The target is a tetracycline repressor-like C-terminal domain-containing protein from Actinomycetes.

Target sequence: MRSKCAAQGTGDVVADLREVMTKAVDLLGRPPWGPLYQALIGEAQHDPEVAAALNRRFIEPQAADTLTRLKAAKDRGELAGDFDIDLAFDILSGPLYYRLLITQQPITYDYIDRVLRAVFAGMSPRSGMSTT

Starting minibinder sequence: MSIKKKKKKLKKLKKLISKYYGDEENEPPNNLLEIFLEVLERNEKRGDHKHSKIYNKFKKFEKLAEEFEDFLEDDDDGDDEEEEEEEEEEE

Predicted starting complex, target first:
């Protein structure tokens, strides 16, 4: 019976997502795999067999695990009723790829914490609470 | 470059990644490493590996990892001479 306090977050789903994203930081945010994964994605841009392999064997399994966790949290009532699971996944993962591929800015634990706050606060805003 | 040499380089790279990141909890996923190996093989079969950015990044990383290994072995020379894990190359 988890009513209305979505902005406070129970910690179950957010903690799960933080754990997943922390592993992404450990992998992507430092040598050697950050640069190697970047190069692998570059190869995929002009080689459809590489793109298919990368999507089927790495990206889609990672996405499926995260989406399963989000769906389970929604079924448990930990997320607001209008929480858009598909969009949330894109918003959670997109900033990692943006920094990896476009800006090449550091991917850090602080960054993923800020991403998590934006996703969960923005999807169920509690502006009256924050202005006390 | 032969398939056997590529497998040797990937095994060395995996060993260095594991040592650099620590134990299994920090190790890169095996499925990603397998895809990386397959891309290297594919590029060699096409005969276009010299222009491949992923091949060039792999060679650059392999060289850096060898230099890192040399550095650590030199630094630990008085510790255990039978550990030929990592050496530093200052150049």
């Amino acid at each position: 019976m988890r009513s209305k306090c979505a902005a406070q977050g129970t910690g179950d789903v957010v903690a799960d997502l933080r754990e997943v994203m922390t592993k992404a930081v450990d992998l992507l945010g430092r040598p050697p795999w950050g640069p190697l994964y970047q190069a692998l994605i570059g190869e995929a841009q002009h080689d459809p067999e590489v793109a298919a392999a990368l999507n089927r064997r790495f990206i889609e399994p990672q996405a499926a695990d995260t989406l399963t966790r989000l769906k389970a949290a929604k079924d448990r009532g930990e997320l607001a009723g209008d929480f858009d699971i598909d969009l949330a996944f894109d918003i959670l993962s997109g900033p990692l790829y943006y920094r990896l591929l476009i800006t090449q800015q550091p991917i850090t634990y602080d960054y993923i914490d800020r991403v998590l706050r934006a996703v969960f606060a923005g999807m169920s805003p509690r502006s009256g609470m924050s202005t006390t | 470059m032969s398939i056997k040499k590529k497998k040797k380089k990937l095994k060395k790279l995996k060993k260095l990644i594991s040592k650099y990141y620590g134990d299994e909890e920090n190790e890169p996923p095996n499925n990603l490493l397998e895809i990386f190996l397959e891309v290297l093989e594919r590029n060699e079969k096409r005969g276009d590996h010299k222009h491949s950015k992923i091949y060039n990044k792999f060679k650059k990383f392999e060289k850096l990892a060898e230099e890192f290994e040399d550095f650590l072995e030199d630094d630990d020379d008085g510790d255990d001479e039978e550990e030929e894990e990592e050496e530093e190359e200052e150049e």

Everything said here about structures and binding comes from computational prediction, not measurement.

The first candidate puts arginine in place of Asn43, in the binder's second helix, and ranks level with the starting design. A hydrogen bond to the target's Glu43 becomes a salt bridge, but the binder's Arg46 loses its own salt bridge to the target's Asp47. The gain and loss may cancel, and the starting design remains the incumbent.

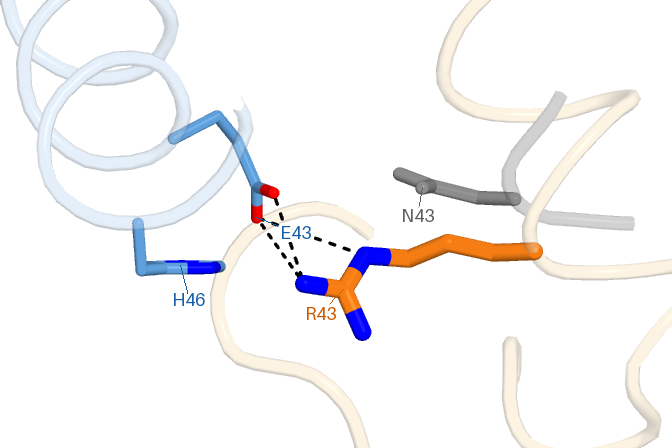
Arginine in place of binder Asn43, with the old side chain gray, the new one orange, and target residues Glu43 and His46 blue. Each close-up shows one of several predicted models, with close polar atoms joined by dashes; the discussion ignores those that don't recur across predictions.

With aspartate in place of Glu38 in the second helix and valine in place of Ile54 in the third, the predicted effect is neutral. Both shorter side chains keep their partners on the target: aspartate pairs with Arg57, and valine packs against Ala39 and Leu40. Neither change is adopted.

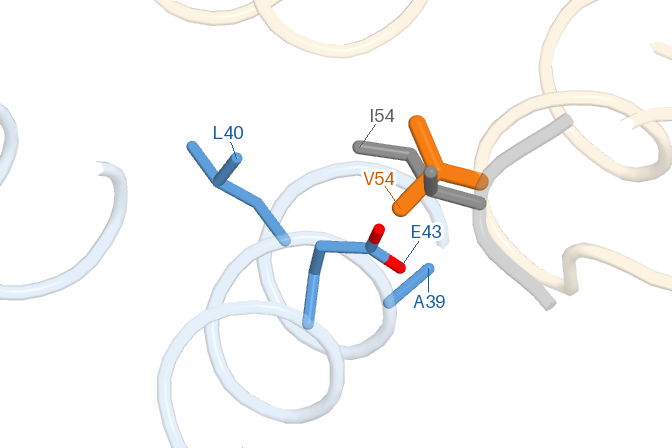
Valine in place of binder Ile54, with target Ala39, Leu40 and Glu43.

Glycine in place of Tyr20, in the binder's first helix, scores about even with the incumbent. The tyrosine only grazes the target's Pro32, so there is little to lose. Other contacts shift without net benefit, with the target's Trp33, for example, trading the binder's Pro28 for Pro29. Tyrosine stays.

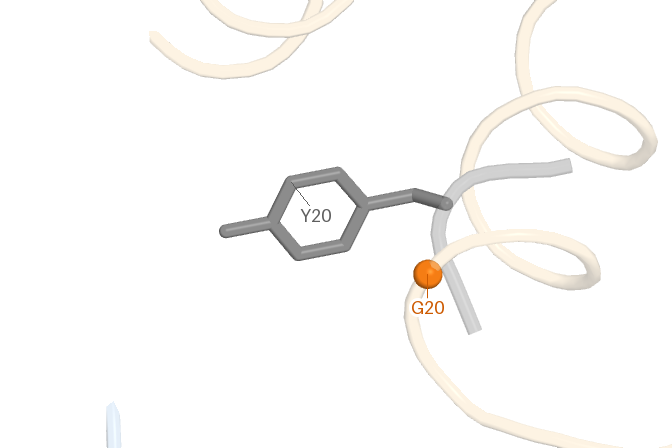
Glycine in place of binder Tyr20, with the old binder overlaid on the new pose and no target residue near enough to draw.

Tyrosine in place of Ile35, in the binder's second helix, is disfavored by the calculation. Isoleucine packs against the target's Leu40, Leu54 and Arg57, whereas the tyrosine version cannot be placed reliably. A large ring with a polar tip may fit poorly in this mostly nonpolar spot.

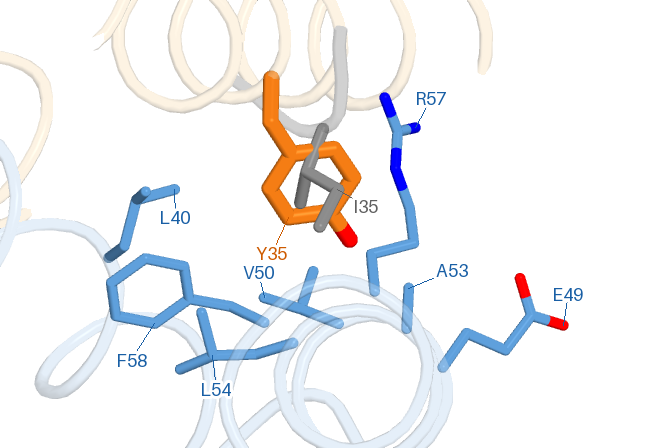
Tyrosine in place of binder Ile35, with target residues including Leu40, Leu54 and Arg57.

Aspartate in place of Leu64, in the binder's third helix, ranks higher and gives a new incumbent. Neither residue holds a steady contact with the target, so the contacts do not explain the gain.

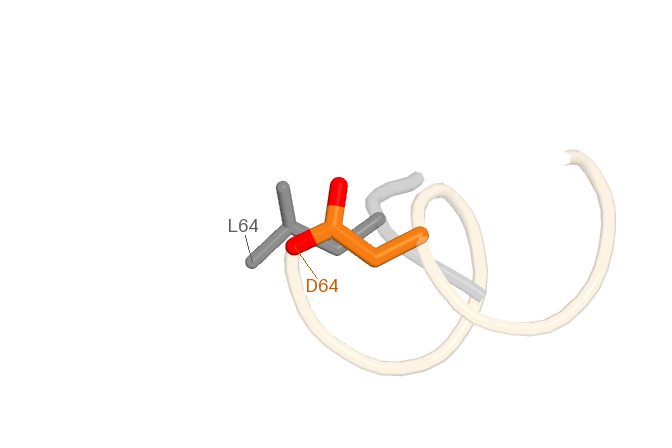
Aspartate in place of binder Leu64, with no target residue within drawing range.

The next candidate has threonine in place of Asn26, in the loop after the binder's first helix, and lysine in place of Arg42, in the second helix. It scores above the incumbent, and both changes are carried forward. Asparagine only brushes the target's Asp26 and Arg30, while threonine packs against that aspartate. Lysine keeps arginine's salt bridges to the target's Asp47 and Glu49 but not its packing on Glu49, and the binder's Arg46 lets go of Asp47. Neither change is tested alone, so the credit cannot be assigned.

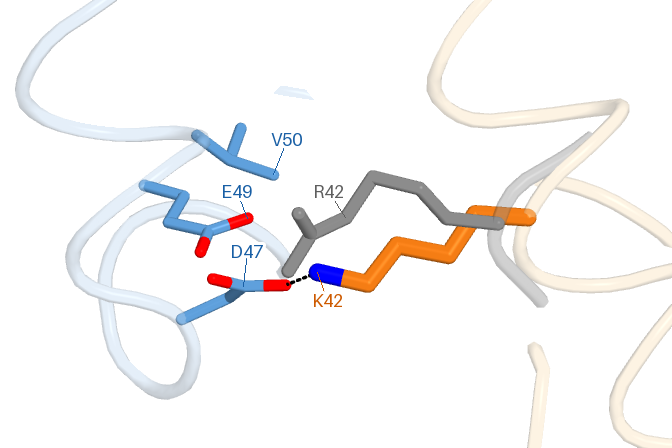
Lysine in place of binder Arg42, with target Asp47, Glu49 and Val50.

Threonine in place of the binder's Ile35 is computed to be strongly unfavorable. Packing against the target's Leu40 and Arg57 gives way to a hydrogen bond with Arg57, and the binder's Tyr21 gains another to the backbone of the target's Leu27. These polar contacts apparently cannot repay the lost nonpolar packing. Taken with the tyrosine result, this suggests a need for a medium-sized aliphatic side chain.

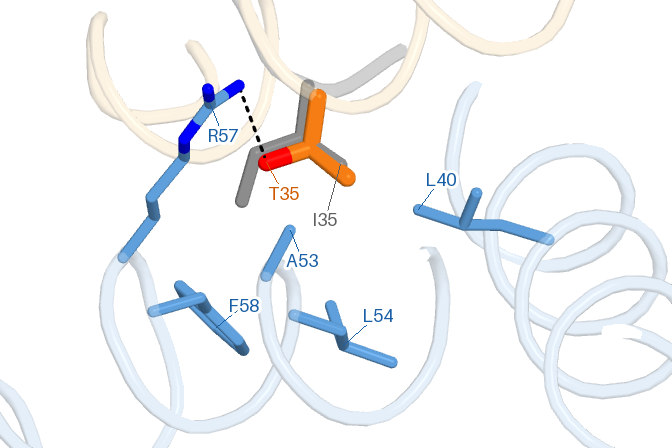
Threonine in place of binder Ile35, with target residues including Leu40, Leu54 and Arg57.

A candidate with valine in place of Pro28, in the binder's loop, and alanine in place of Phe61, in its third helix, ranks far lower. Valine retains proline's contacts with the target's Leu27 and Trp33, though the binder's Thr26 comes away from the target's Asp26. Alanine gives up phenylalanine's packing on the target's Pro32 and Leu36. Losing the ring and loosening the loop are both plausible causes, and this candidate cannot separate them.

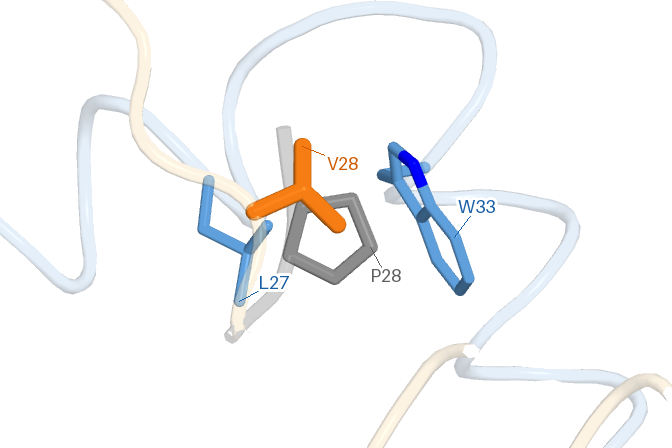
Valine in place of binder Pro28, with target Leu27 and Trp33.

The predicted effect of valine in place of Leu32, early in the binder's second helix, is negative. Leucine packs against the target's Tyr37 and Phe58. Valine touches both and adds Trp33, while the binder's Ile35 picks up the target's Ala53 and Leu54. More partners need not mean a better fit: the shorter side chain may fill this aromatic cluster less well.

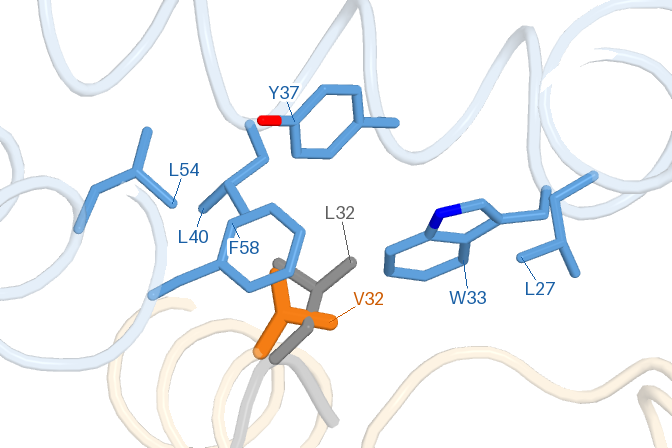
Valine in place of binder Leu32, with target residues including Trp33, Tyr37 and Phe58.

Aspartate in place of the binder's Glu38, now on its own, scores below the incumbent. The salt bridge to the target's Arg57 survives, so the contacts offer no clear cause. Shorter reach could make the pairing less comfortable, but the same change was tolerated alongside valine at binder position 54 in the starting design, so any cost seems to depend on context.

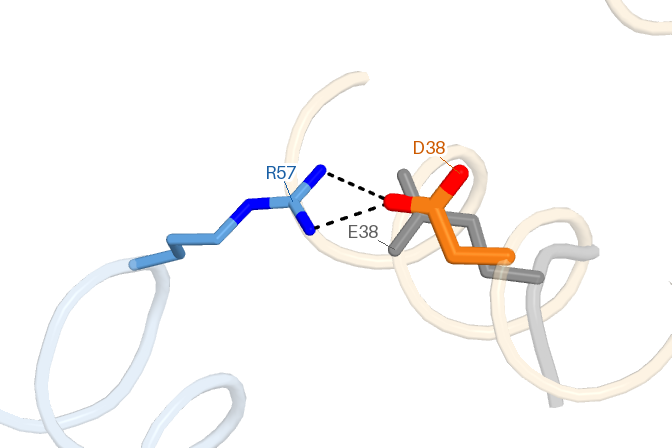
Aspartate in place of binder Glu38, with target Arg57.

Threonine in place of Ile35 together with leucine in place of Val39, a turn apart on the binder's second helix, is heavily disfavored by the calculation. The incumbent's isoleucine rests on the target's Leu40 and Arg57 and its valine on Leu40, Glu43 and Val50, but the candidate has no dependable binding arrangement. Threonine alone already ranks far lower, so this says little about leucine except that it brings no rescue.

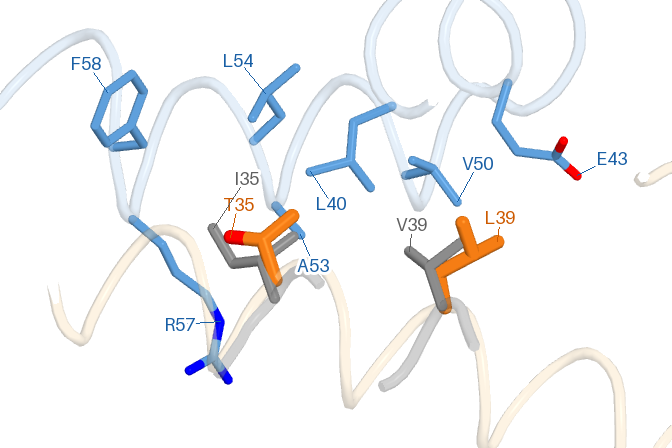
Threonine and leucine in place of binder Ile35 and Val39, with target residues including Leu40, Glu43, Val50 and Arg57.

Proline in place of the binder's Ile35 scores far below the incumbent. Where isoleucine packs on the target's Leu40 and Arg57, the prediction now fails to settle on a placement. Proline has less nonpolar reach and lacks a backbone hydrogen-bond donor, so it probably disturbs the helix as well as the packing.

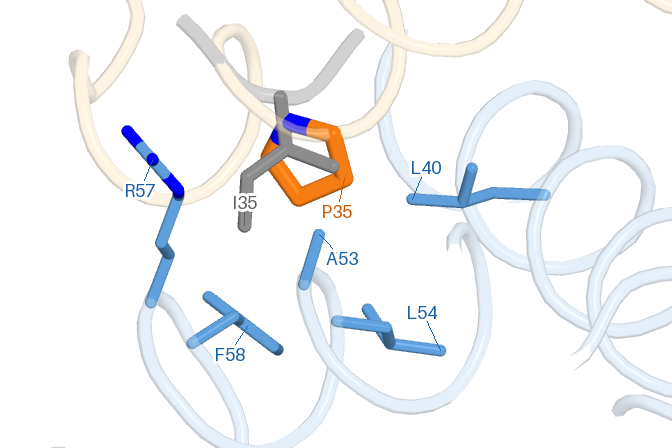
Proline in place of binder Ile35, with target residues including Leu40, Leu54 and Arg57.

For lysine in place of the binder's Glu38, the predicted effect is strongly negative. Glutamate forms a salt bridge with the target's Arg57, and with the charge reversed no trustworthy complex emerges. Repulsion between two positive side chains is a likely reason.

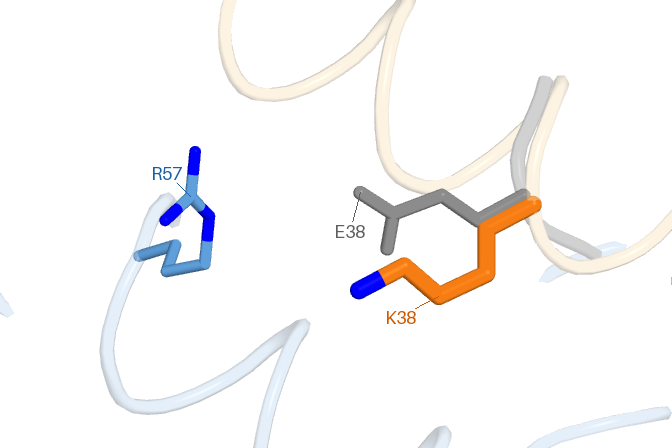
Lysine in place of binder Glu38, with target Arg57.

Combining alanine in place of Leu32 with asparagine in place of Glu38 in the binder is computed to be very unfavorable. Alanine touches the target's Trp33 and Phe58 but no longer Tyr37, and neutral asparagine makes no lasting contact where glutamate paired with the target's Arg57. Both losses fit the earlier results at these positions, though their shares are unknown.

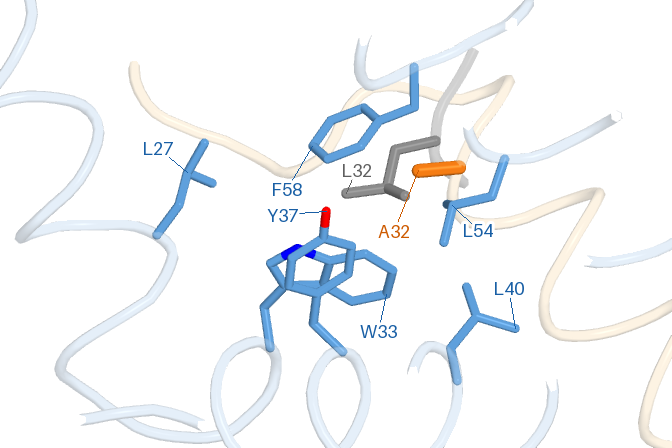
Alanine in place of binder Leu32, with target residues including Trp33, Tyr37 and Phe58.

Threonine in place of the binder's Ile54 ranks lower. Isoleucine packs on the target's Ala39 and Leu40. Threonine stays against Ala39 and forms hydrogen bonds to its backbone and to the target's Glu43, but leaves Leu40, while the binder's Phe61 slips off the target's Leu36. Valine is similar in size and kept the Leu40 contact in the earlier neutral pair, which suggests that nonpolar character matters here.

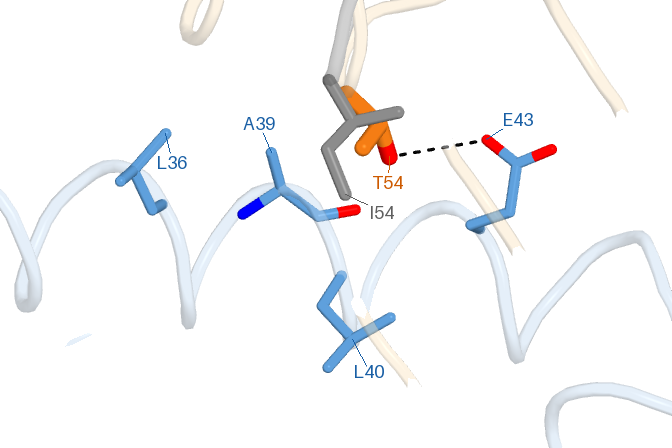
Threonine in place of binder Ile54, with target Leu36, Ala39, Leu40 and Glu43.

Leucine in place of Ile17, in the binder's first helix, is strongly favored by the calculation, and this candidate becomes the incumbent. The isoleucine, which packed on the target's Trp33 in the starting design, has no steady contact by this stage, and leucine merely grazes the target's Pro32. The new packing appears elsewhere, with the binder's Tyr21 on the target's Trp33 and the binder's Phe36 on the target's Leu40. The benefit may be indirect, with leucine helping the helices seat these aromatic side chains.

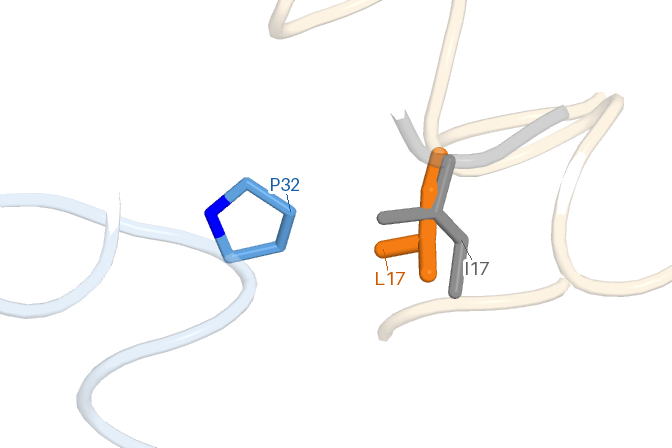
Leucine in place of binder Ile17, with the old binder overlaid on the new pose and target Pro32 shown.

Phenylalanine in place of Lys57, in the binder's third helix, ranks far below the incumbent. Lysine lightly touches the target's Pro35, Leu36 and Ala39, whereas the ring packs on Pro32, Pro35 and Leu36. However, the binder's Ile54 loses the target's Leu40 and Glu43, and the binder's Phe61 loses the target's Pro32. The new ring seems to gain its contacts by displacing its neighbors.

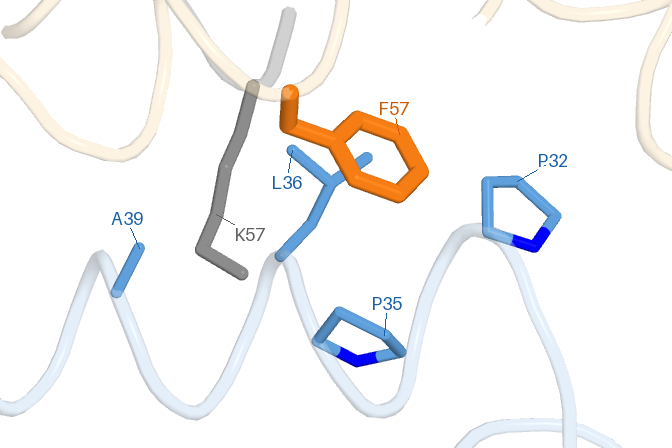
Phenylalanine in place of binder Lys57, with target Pro32, Pro35, Leu36 and Ala39.

With serine in place of Pro29, in the binder's loop, the predicted effect is sharply negative. Proline packs on the target's Phe58, but serine lies against Trp33 and the binder's Pro28 takes over the Phe58 contact. The binder's Tyr20 and Tyr21 both lose the target's Pro32, and Tyr21 also loses Trp33. Proline's rigidity probably helps hold the loop and the first helix in position.

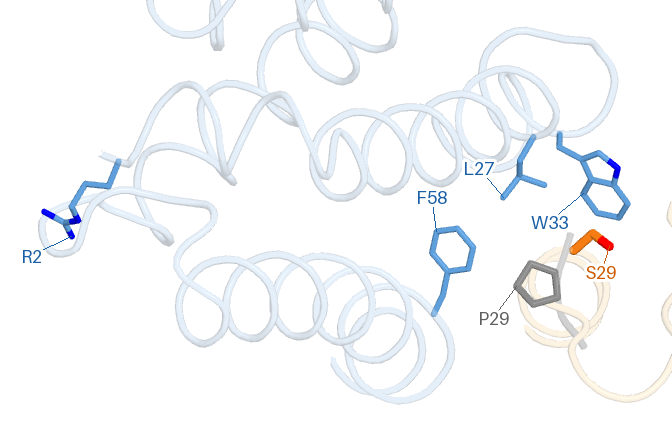
Serine in place of binder Pro29, with target residues including Leu27, Trp33 and Phe58.

The best design overall carries leucine in place of Ile17, threonine in place of Asn26, lysine in place of Arg42 and aspartate in place of Leu64. It ranks far higher than the starting design, and its interface is predicted with confidence.

Final sequence: MSIKKKKKKLKKLKKLLSKYYGDEETEPPNNLLEIFLEVLEKNEKRGDHKHSKIYNKFKKFEKDAEEFEDFLEDDDDGDDEEEEEEEEEEE

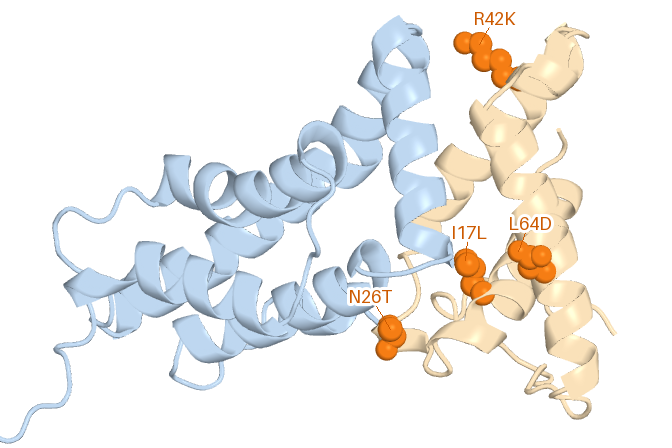
The final complex, with the target pale blue, the binder pale orange and the side chains that differ from the start as orange spheres.

On this target, the predictions favor a nonpolar core with matched charges beside it. The binder's second helix supplies much of the core: Leu32 against the target's Trp33, Tyr37 and Phe58, Ile35 against Leu40 and Arg57, Phe36 against Trp33, Leu36 and Leu40, and Val39 against Leu40, Glu43 and Val50. Binder positions 32, 35 and 54 do best with medium-sized aliphatic side chains. Around them, the modelled interface uses the binder's Tyr21 and Phe61 on the target's Pro32, and a rigid Pro29 on the target's Phe58. Leucine is preferred to isoleucine at binder position 17, although it scarcely touches the target. For the charges, the calculations favor glutamate at binder position 38, facing the target's Arg57, and the best design keeps a positive residue at 42, facing the target's Asp47 and Glu49.

The predictions weigh against shrinking the binder's Leu32, putting tyrosine or proline at 35, and trading packing for threonine's hydrogen bonds at 35 or 54. They also disfavor a positive charge at binder position 38, serine in place of Pro29, and a bulky ring at 57 that appears to unseat the packing around it.